Scientist: The target is ribonuclease P protein component 2 from the TACK group, with this sequence: MVKEVRWRYLIFHVHSPLSLKTEDLKVALKNHLRTFLGTYGLSKNPFRLMAYDEESKLGILKCPHRSLEVIKVALALLSTINGEPSAIHVVKVSGTLKKAKSKASQLAEKLKFRWNELEAGMKKPSQATEV

The starting design is a nanobody: EVQLVESGGGLVQPGGSLTLSCAASGFTISGRVAAWYRQAPGKKRELVAGIDSDGFALYMDSVKGRFTISRDNAKNSVYLQMNSLRAEDTAVYYCATFTWDEVGGITPGRYVLWGQGTLVTVSS

Predicted complex (target, then binder):
Amino acid sequence: MVKEVRWRYLIFHVHSPLSLKTEDLKVALKNHLRTFLGTYGLSKNPFRLMAYDEESKLGILKCPHRSLEVIKVALALLSTINGEPSAIHVVKVSGTLKKAKSKASQLAEKLKFRWNELEAGMKKPSQATEV
Amino acid sequence: EVQLVESGGGLVQPGGSLTLSCAASGFTISGRVAAWYRQAPGKKRELVAGIDSDGFALYMDSVKGRFTISRDNAKNSVYLQMNSLRAEDTAVYYCATFTWDEVGGITPGRYVLWGQGTLVTVSS
């Protein structure tokens, strides 16, 4: 029916105690989506892992725009990876891989900044107010 | 204290209907994904249905057309309307919600919050 596929790039963040390698994440995503959607649902809603940074746990998933809502909800319904409580949060959707990579890099830097602020909160007024 | 409390389970005849409720307390469910799972005796917990913050719902094939998930953010609650119940729907039903950080502000914590469950028995 669609003569030309419009692609979408989902920037996502993995919340998990596991240190997953990219290949392990690929397997987990495929298994989850197959279990949820079935083989036919997968064929109608194709996706591809375009990038994943194992340190920041940020990744980019490519899918057709018509599959966007199904894949977003299916990802959001993930509750375990390899038996460990886990979640995947789709943070942003973009129309090009280049914009998705740029946004993922910005988010990775924000992640470090907020982490530093949490540690700075540990150095809070109690440390500064000893008078 | 953060918790999800399910209610509305019980004994029902095949073909009957039941409405499950899940009330969140200690946090606001608005903006979160919520889901219902179930676990039959001797089986692994399985997803039944999920609903995102905008109300988009997704169902497993085994319940599609029979079950409806919904949310009421003003009442801080999620619901599962179960119709045309079958014996294979007998299970403990769990409400779940997912905790997200905005990227750029990681706080260690729970990724999935579970309720304690409510038993649904479908039997003649």

How does it sit?

Colleague: Every structure and binding outcome here is a computational estimate, and none has been measured. Numbering is sequential along each chain, not by an antibody scheme. The binder's framework L47 and M60 and its CDR2 L58 cover a hydrophobic patch of target F36, V73, A74 and L77. Nearby, binder D52 lies close to target E69, a like charge. In CDR3, W100 rests on the target strand around I88, while V103 and I106 reach toward target L107 and L111.

Scientist: Binder L58 contacts target F36, V73 and A74, and binder I106 contacts target L111 and W115. Is L58I with I106L harmful or helpful to the complex?

Colleague: Very harmful, by prediction. The variant has no reliable pose, so its contacts can't be read. Leucine and isoleucine differ only in branching, which suggests that shape matters at one or both positions. The start remains the incumbent.

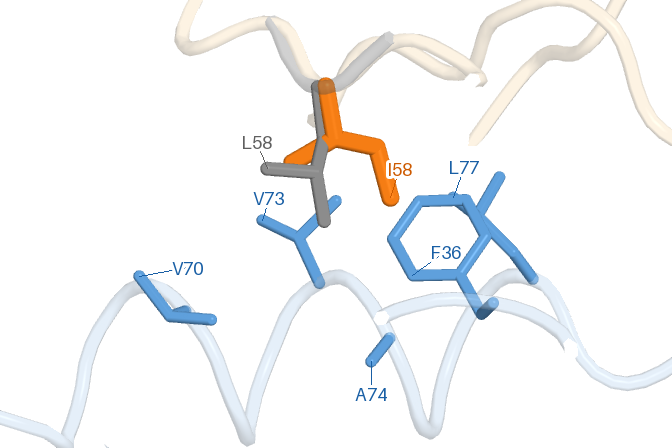
L58I laid onto the earlier pose near target F36, V73 and A74, with the old side chain gray, the new one orange and target residues blue. The close-ups each come from a single predicted structure, whose polar contacts are dashed; the description keeps to bonds found in a majority of the models.

Scientist: In CDR2, D54 has no steady contact, and F56 rests on target E69 and V73. Is D54K with F56V an upgrade or a downgrade?

Colleague: A predicted upgrade, and the new incumbent. K54 forms a salt bridge with target E69, and V56 contacts target E69 and V70. The pose shifts: binder K64 hydrogen-bonds to the target backbone at F36, and binder R110 does so at A76 and L78. Binder Y37 loses its bond to target L77, and binder Y111 leaves target H15 and S86. Charge pairing plausibly helps, though neither replacement is isolated.

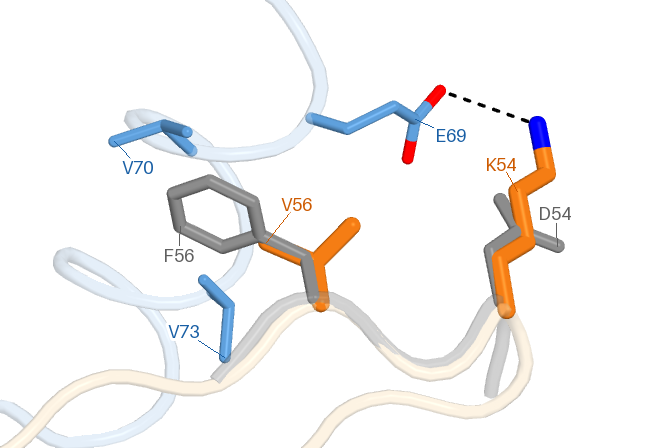
D54K and F56V near target E69, V70 and V73, with the old binder laid onto the new pose.

Scientist: Binder L58 now also contacts target L77, and V103 in CDR3 grazes target R114. Does L58Y with V103G make the association less stable?

Colleague: Yes, it is predicted to be far less stable, with no dependable pose. Tyrosine may crowd the hydrophobic patch, or glycine may loosen CDR3.

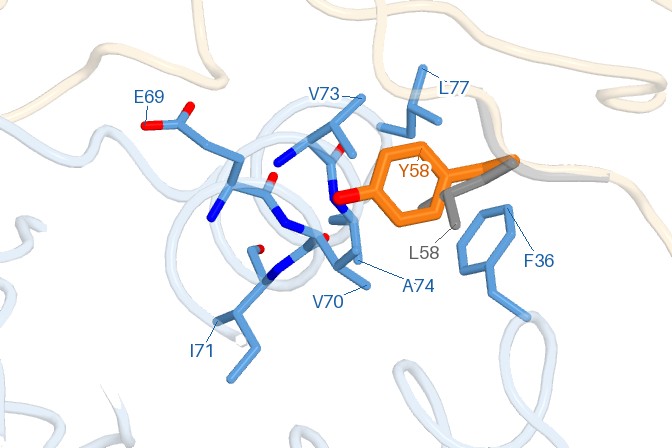
L58Y laid onto the earlier pose among target F36, V73, A74 and L77.

Scientist: Next to L58 on that patch, binder Y59 brushes target T35 and F36. Would L58P with Y59F be a gain or a loss for binding?

Colleague: A large predicted loss. P58 contacts target F36, V70 and V73 but gives up A74 and L77, while F59 skims target F36 and L37. Binder V33 and D61 gain contacts, and K54, V56 and M60 lose some. Proline probably covers the patch less well, although Y59F may contribute.

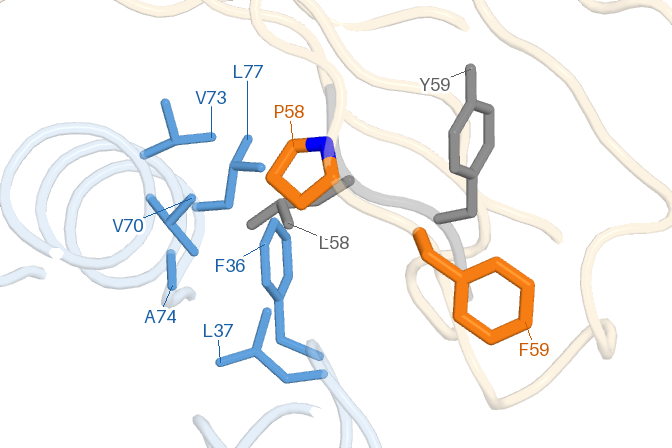
L58P and Y59F beside target F36, L37, V73, A74 and L77.

Scientist: A35 in CDR1 lightly touches target L77, and binder I106 now rests on target L118. Does binding get worse or better with A35V and I106L?

Colleague: Much worse, the prediction says, and no trustworthy pose emerges. I106L recurs from an earlier poor variant, which makes it a suspect, but valine might also be too bulky at position 35.

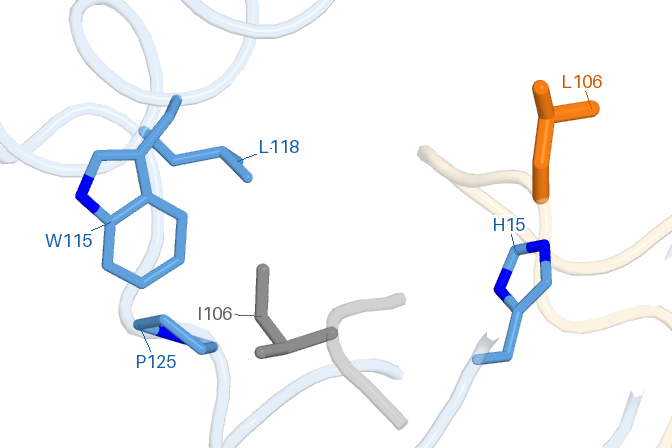
I106L laid onto the earlier pose near target W115 and L118.

Scientist: In CDR3, G104 has no steady contact, while R110 bonds to the backbone of target A76 and L78 and leans on A87. Does G104F with R110W improve recognition?

Colleague: No, predicted recognition worsens sharply, and the binder can't be placed with confidence. Tryptophan is unlikely to reproduce arginine's hydrogen bonds, and replacing glycine may restrict the loop.

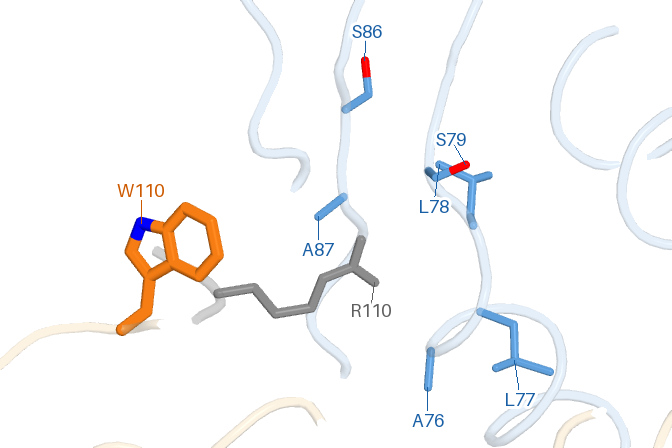
R110W laid onto the earlier pose near target A76, L78 and A87.

Scientist: G109 in CDR3 just reaches target H15. Is G109Q alone harmful or helpful?

Colleague: Harmful, as modelled. Q109 only grazes target T129. The contacts explain little, though the loop may benefit from glycine's flexibility.

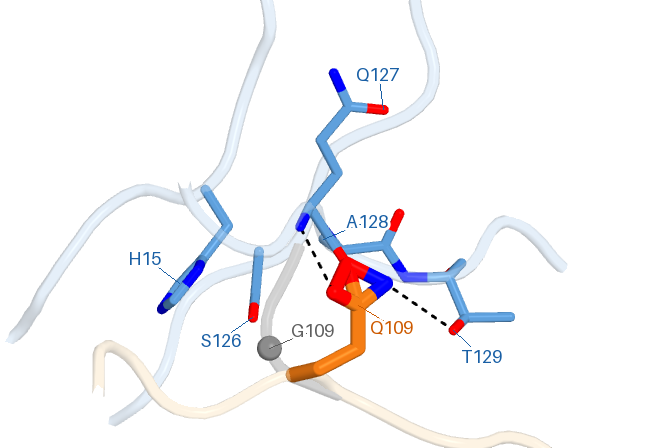
G109Q with target H15 and the stretch from S126 to T129.

Scientist: Binder V103 makes only that glancing contact with target R114. Is V103Y an upgrade or a downgrade?

Colleague: A steep predicted downgrade, with no reliable pose. This replacement stands alone, so even a position with little contact can be sensitive. Perhaps the loop can't accommodate a large ring there.

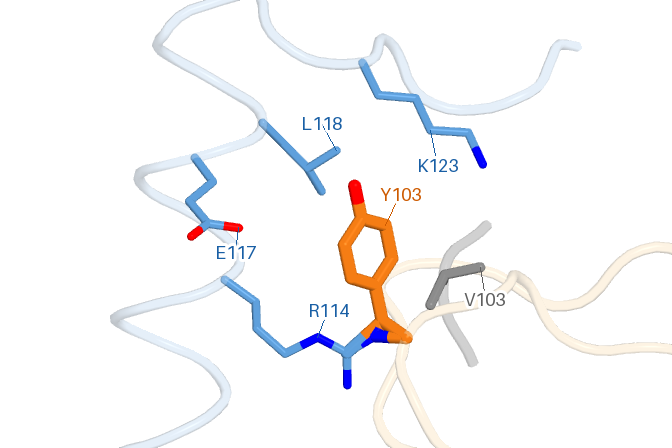
V103Y near target R114, E117, L118 and K123.

Scientist: T107 in CDR3 has no consistent target contact. Does T107I make the association less stable?

Colleague: Yes, much less stable in the prediction, even though I107 gains contact with target V91. The contacts don't explain that. Threonine's hydroxyl might help shape the loop.

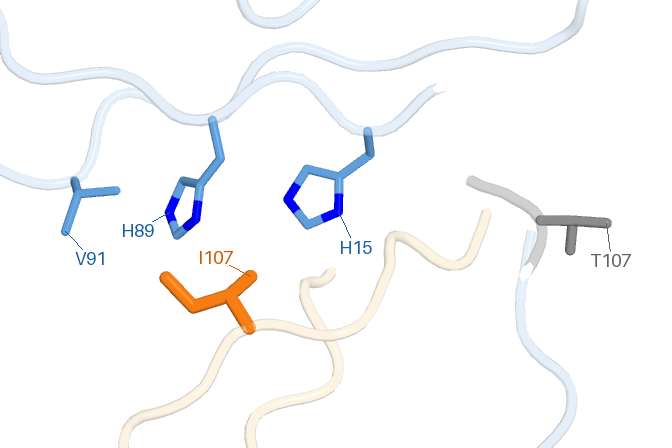
T107I near target H15, H89 and V91, with the old binder laid onto the new pose.

Scientist: In CDR2, I51 brushes target V73, and D52 rests on it close to target E69. Would I51F with D52A be a gain or a loss?

Colleague: A heavy computed loss, leaving the pose uncertain. Alanine removes a like charge, but it may give up packing, or phenylalanine may distort CDR2. The pair can't separate those causes.

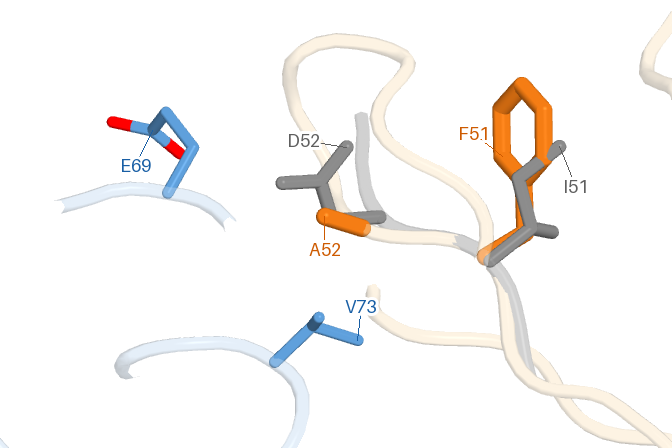
I51F and D52A beside target E69 and V73.

Scientist: In CDR3, E102 skims target R114, as G109 does target H15. Does binding get worse or better with E102Q and G109A?

Colleague: It is expected to get far worse. Q102 has no steady contact, and A109 meets target Q127. Losing glycine may hurt, consistent with G109Q, and so may losing a negative charge near the target's arginine.

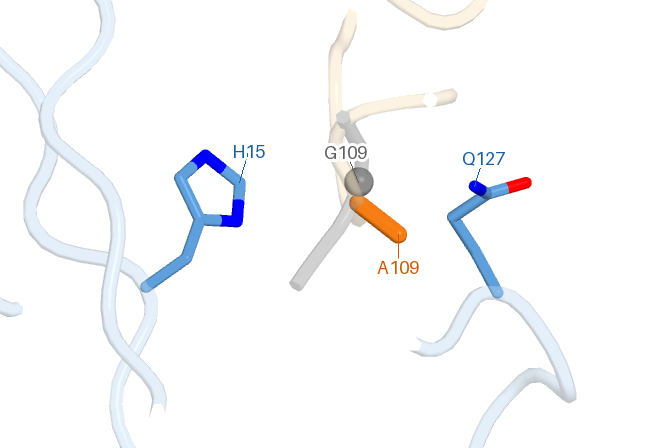
G109A beside target H15 and Q127.

Scientist: Binder D52 still sits on target V73, near E69. Does D52I improve recognition?

Colleague: No, predicted recognition is about the same, and the incumbent stays. I52 keeps the contact with target V73, while binder L58 loses target L77. Any relief from repulsion may be offset by that lost packing.

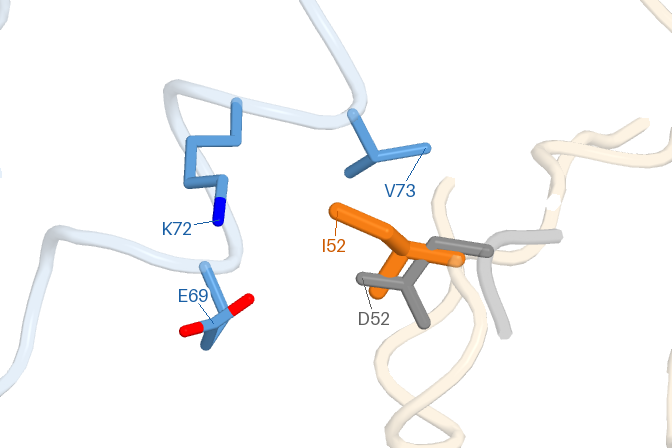
D52I near target E69, K72 and V73.

Scientist: Binder L58 covers target F36, V73, A74 and L77, and binder I106 touches target L118. Is L58W with I106M harmful or helpful?

Colleague: Severely harmful in the model, with no credible pose. Tryptophan may be too large for the space leucine fills, but methionine's share is unknown.

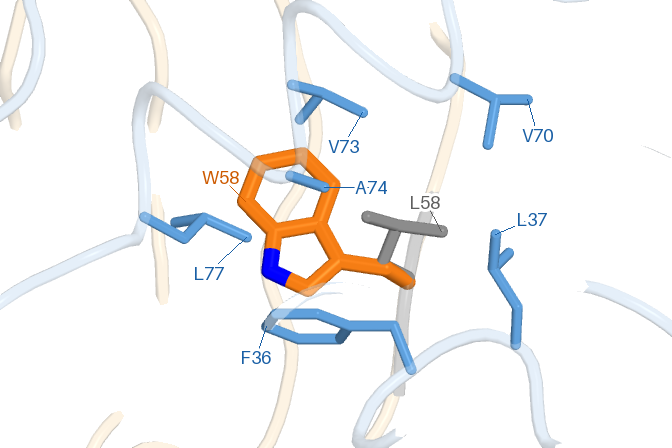
L58W laid onto the earlier pose among target F36, V73, A74 and L77.

Scientist: Take binder D52 again, against target V73 and near the negative E69. Is D52N an upgrade or a downgrade?

Colleague: An upgrade by prediction, so it joins D54K and F56V in the incumbent. N52 keeps its contact with target V73 and hydrogen-bonds to E69. Binder Y111 also picks up target Q127, A128 and T129. Isoleucine removes the charge without benefit, so the likely advantage is that asparagine's amide also donates a hydrogen bond.

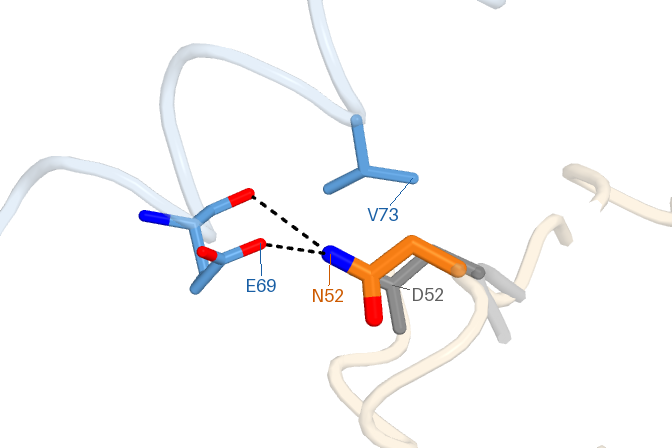
D52N beside target E69 and V73.

Scientist: Binder A35 grazes target L77, and binder Y59 grazes target F36. Does A35L with Y59H make the association less stable?

Colleague: Yes, computed stability falls a long way. The pose is different, with L35 against target V73 and H59 lacking steady contact. Both variants that enlarge position 35 fare badly, hinting at limited room, but each carries another replacement.

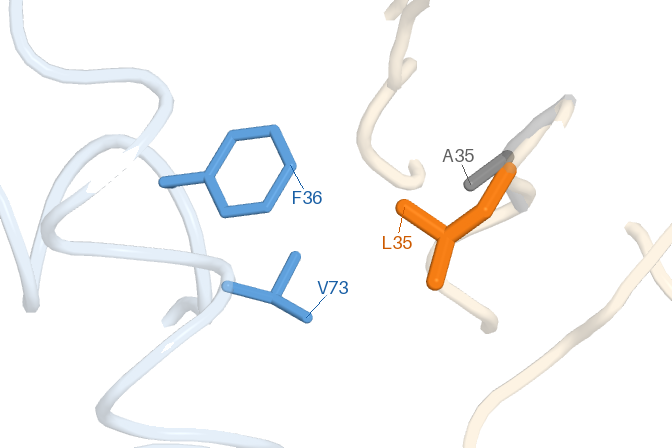
A35L near target F36 and V73, with the old binder laid onto the new pose.

Scientist: In the incumbent's CDR3, D101 brushes target P125 and S126, and I106 lies against target L111 and R114. Would D101M with I106D be a gain or a loss?

Colleague: A predicted gain, and both enter the incumbent. D106 forms a salt bridge with target R114, while M101 lightly touches target H89. The pose shifts, bringing binder V103 onto target L107 and L111 and taking binder Y111 off target Q127 through T129. The charge pair and added packing are plausible reasons, though neither replacement can take sole credit.

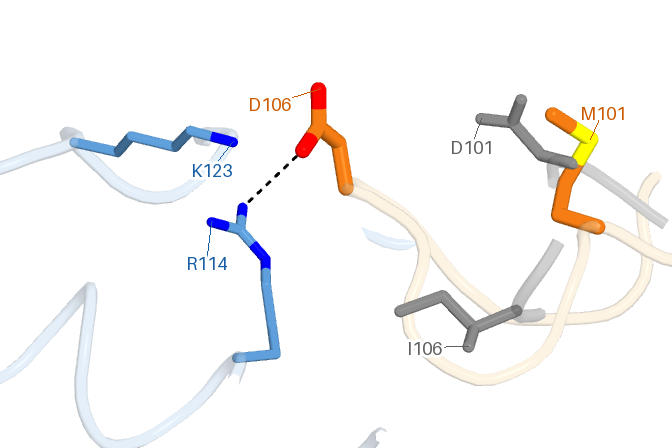
D101M and I106D with target R114 and K123, the old binder laid onto the new pose.

Scientist: V33 in CDR1 rests on target A76, and binder R110 still holds the target backbone at A76 and L78. Does binding get worse or better with V33T and R110E?

Colleague: Far worse, by prediction, with no dependable pose. Glutamate can't donate hydrogen bonds to backbone carbonyls as arginine can, and threonine puts a hydroxyl into a nonpolar contact. Either could be responsible.

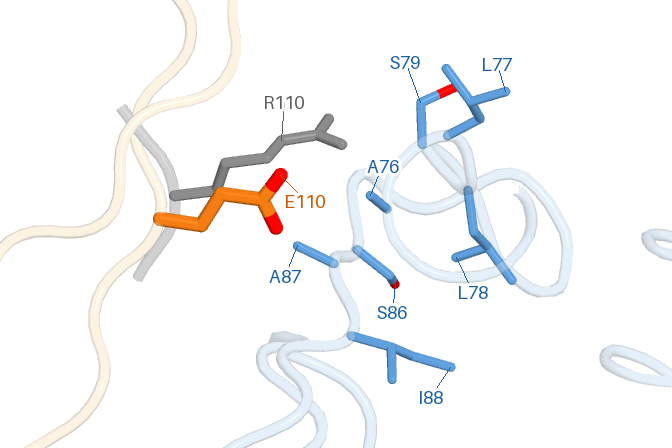
R110E near target A76, L78 and A87.

Scientist: In CDR3, W100 spans target A87, I88 and H89, and P108 skims target H15. Does W100Y with P108I improve recognition?

Colleague: No, modelled recognition worsens greatly. Y100 keeps only target H89. I108 contacts target L111 and makes a backbone hydrogen bond to target H15. As the pose shifts, binder D106 gains a salt bridge with target K110 and binder T107 meets target H89, but binder V103 leaves target L107 and L111. The new contacts apparently don't make up for the lost packing, or perhaps for proline's rigidity.

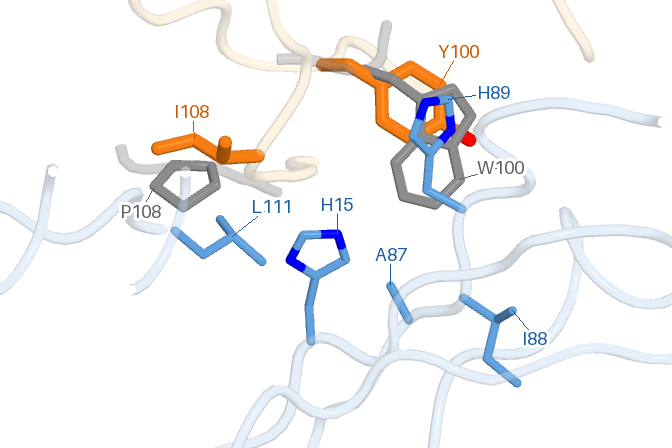
W100Y and P108I among target H15, A87, I88, H89 and L111.

Scientist: Which design ranks best overall?

Colleague: The incumbent, carrying D52N, D54K, F56V, D101M and I106D. It has a confidently modelled interface and is predicted to bind far better than the start. Its sequence is: EVQLVESGGGLVQPGGSLTLSCAASGFTISGRVAAWYRQAPGKKRELVAGINSKGVALYMDSVKGRFTISRDNAKNSVYLQMNSLRAEDTAVYYCATFTWMEVGGDTPGRYVLWGQGTLVTVSS

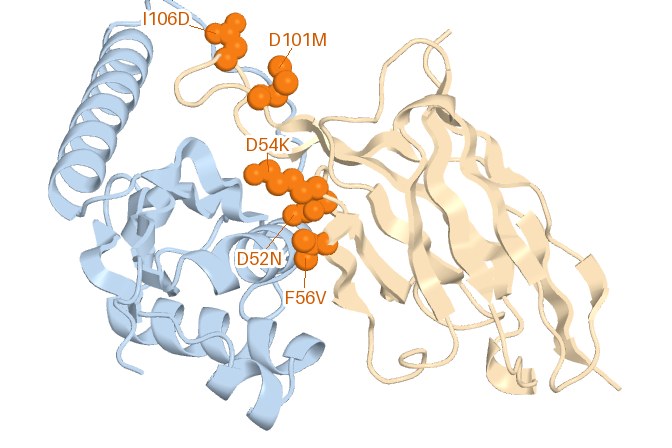
The whole final complex, with the target pale blue, the binder pale orange and the side chains that differ from the start as orange spheres.

Scientist: So what does this target want from a binder?

Colleague: The predictions favor close hydrophobic packing with matched polar partners around it. Binder L58, helped by L47, M60 and F98, covers target F36, V73, A74 and L77. A broad ring at binder W100 spans target A87 through H89, and a compact nonpolar V103 fits target V91, L107 and L111.

Near target E69, they favor a neutral hydrogen-bond donor at binder position 52, with lysine at 54 and valine at 56 taken together. Target K110 and R114 pair with the binder's acidic E102 and D106, while binder K64 and R110 supply hydrogen bonds to the target backbone.

They disfavor tyrosine at binder position 103, isoleucine at 107 and glutamine at 109, each on its own. Replacing binder L58, W100 or R110, or enlarging A35, also looks risky, though that evidence comes from paired replacements.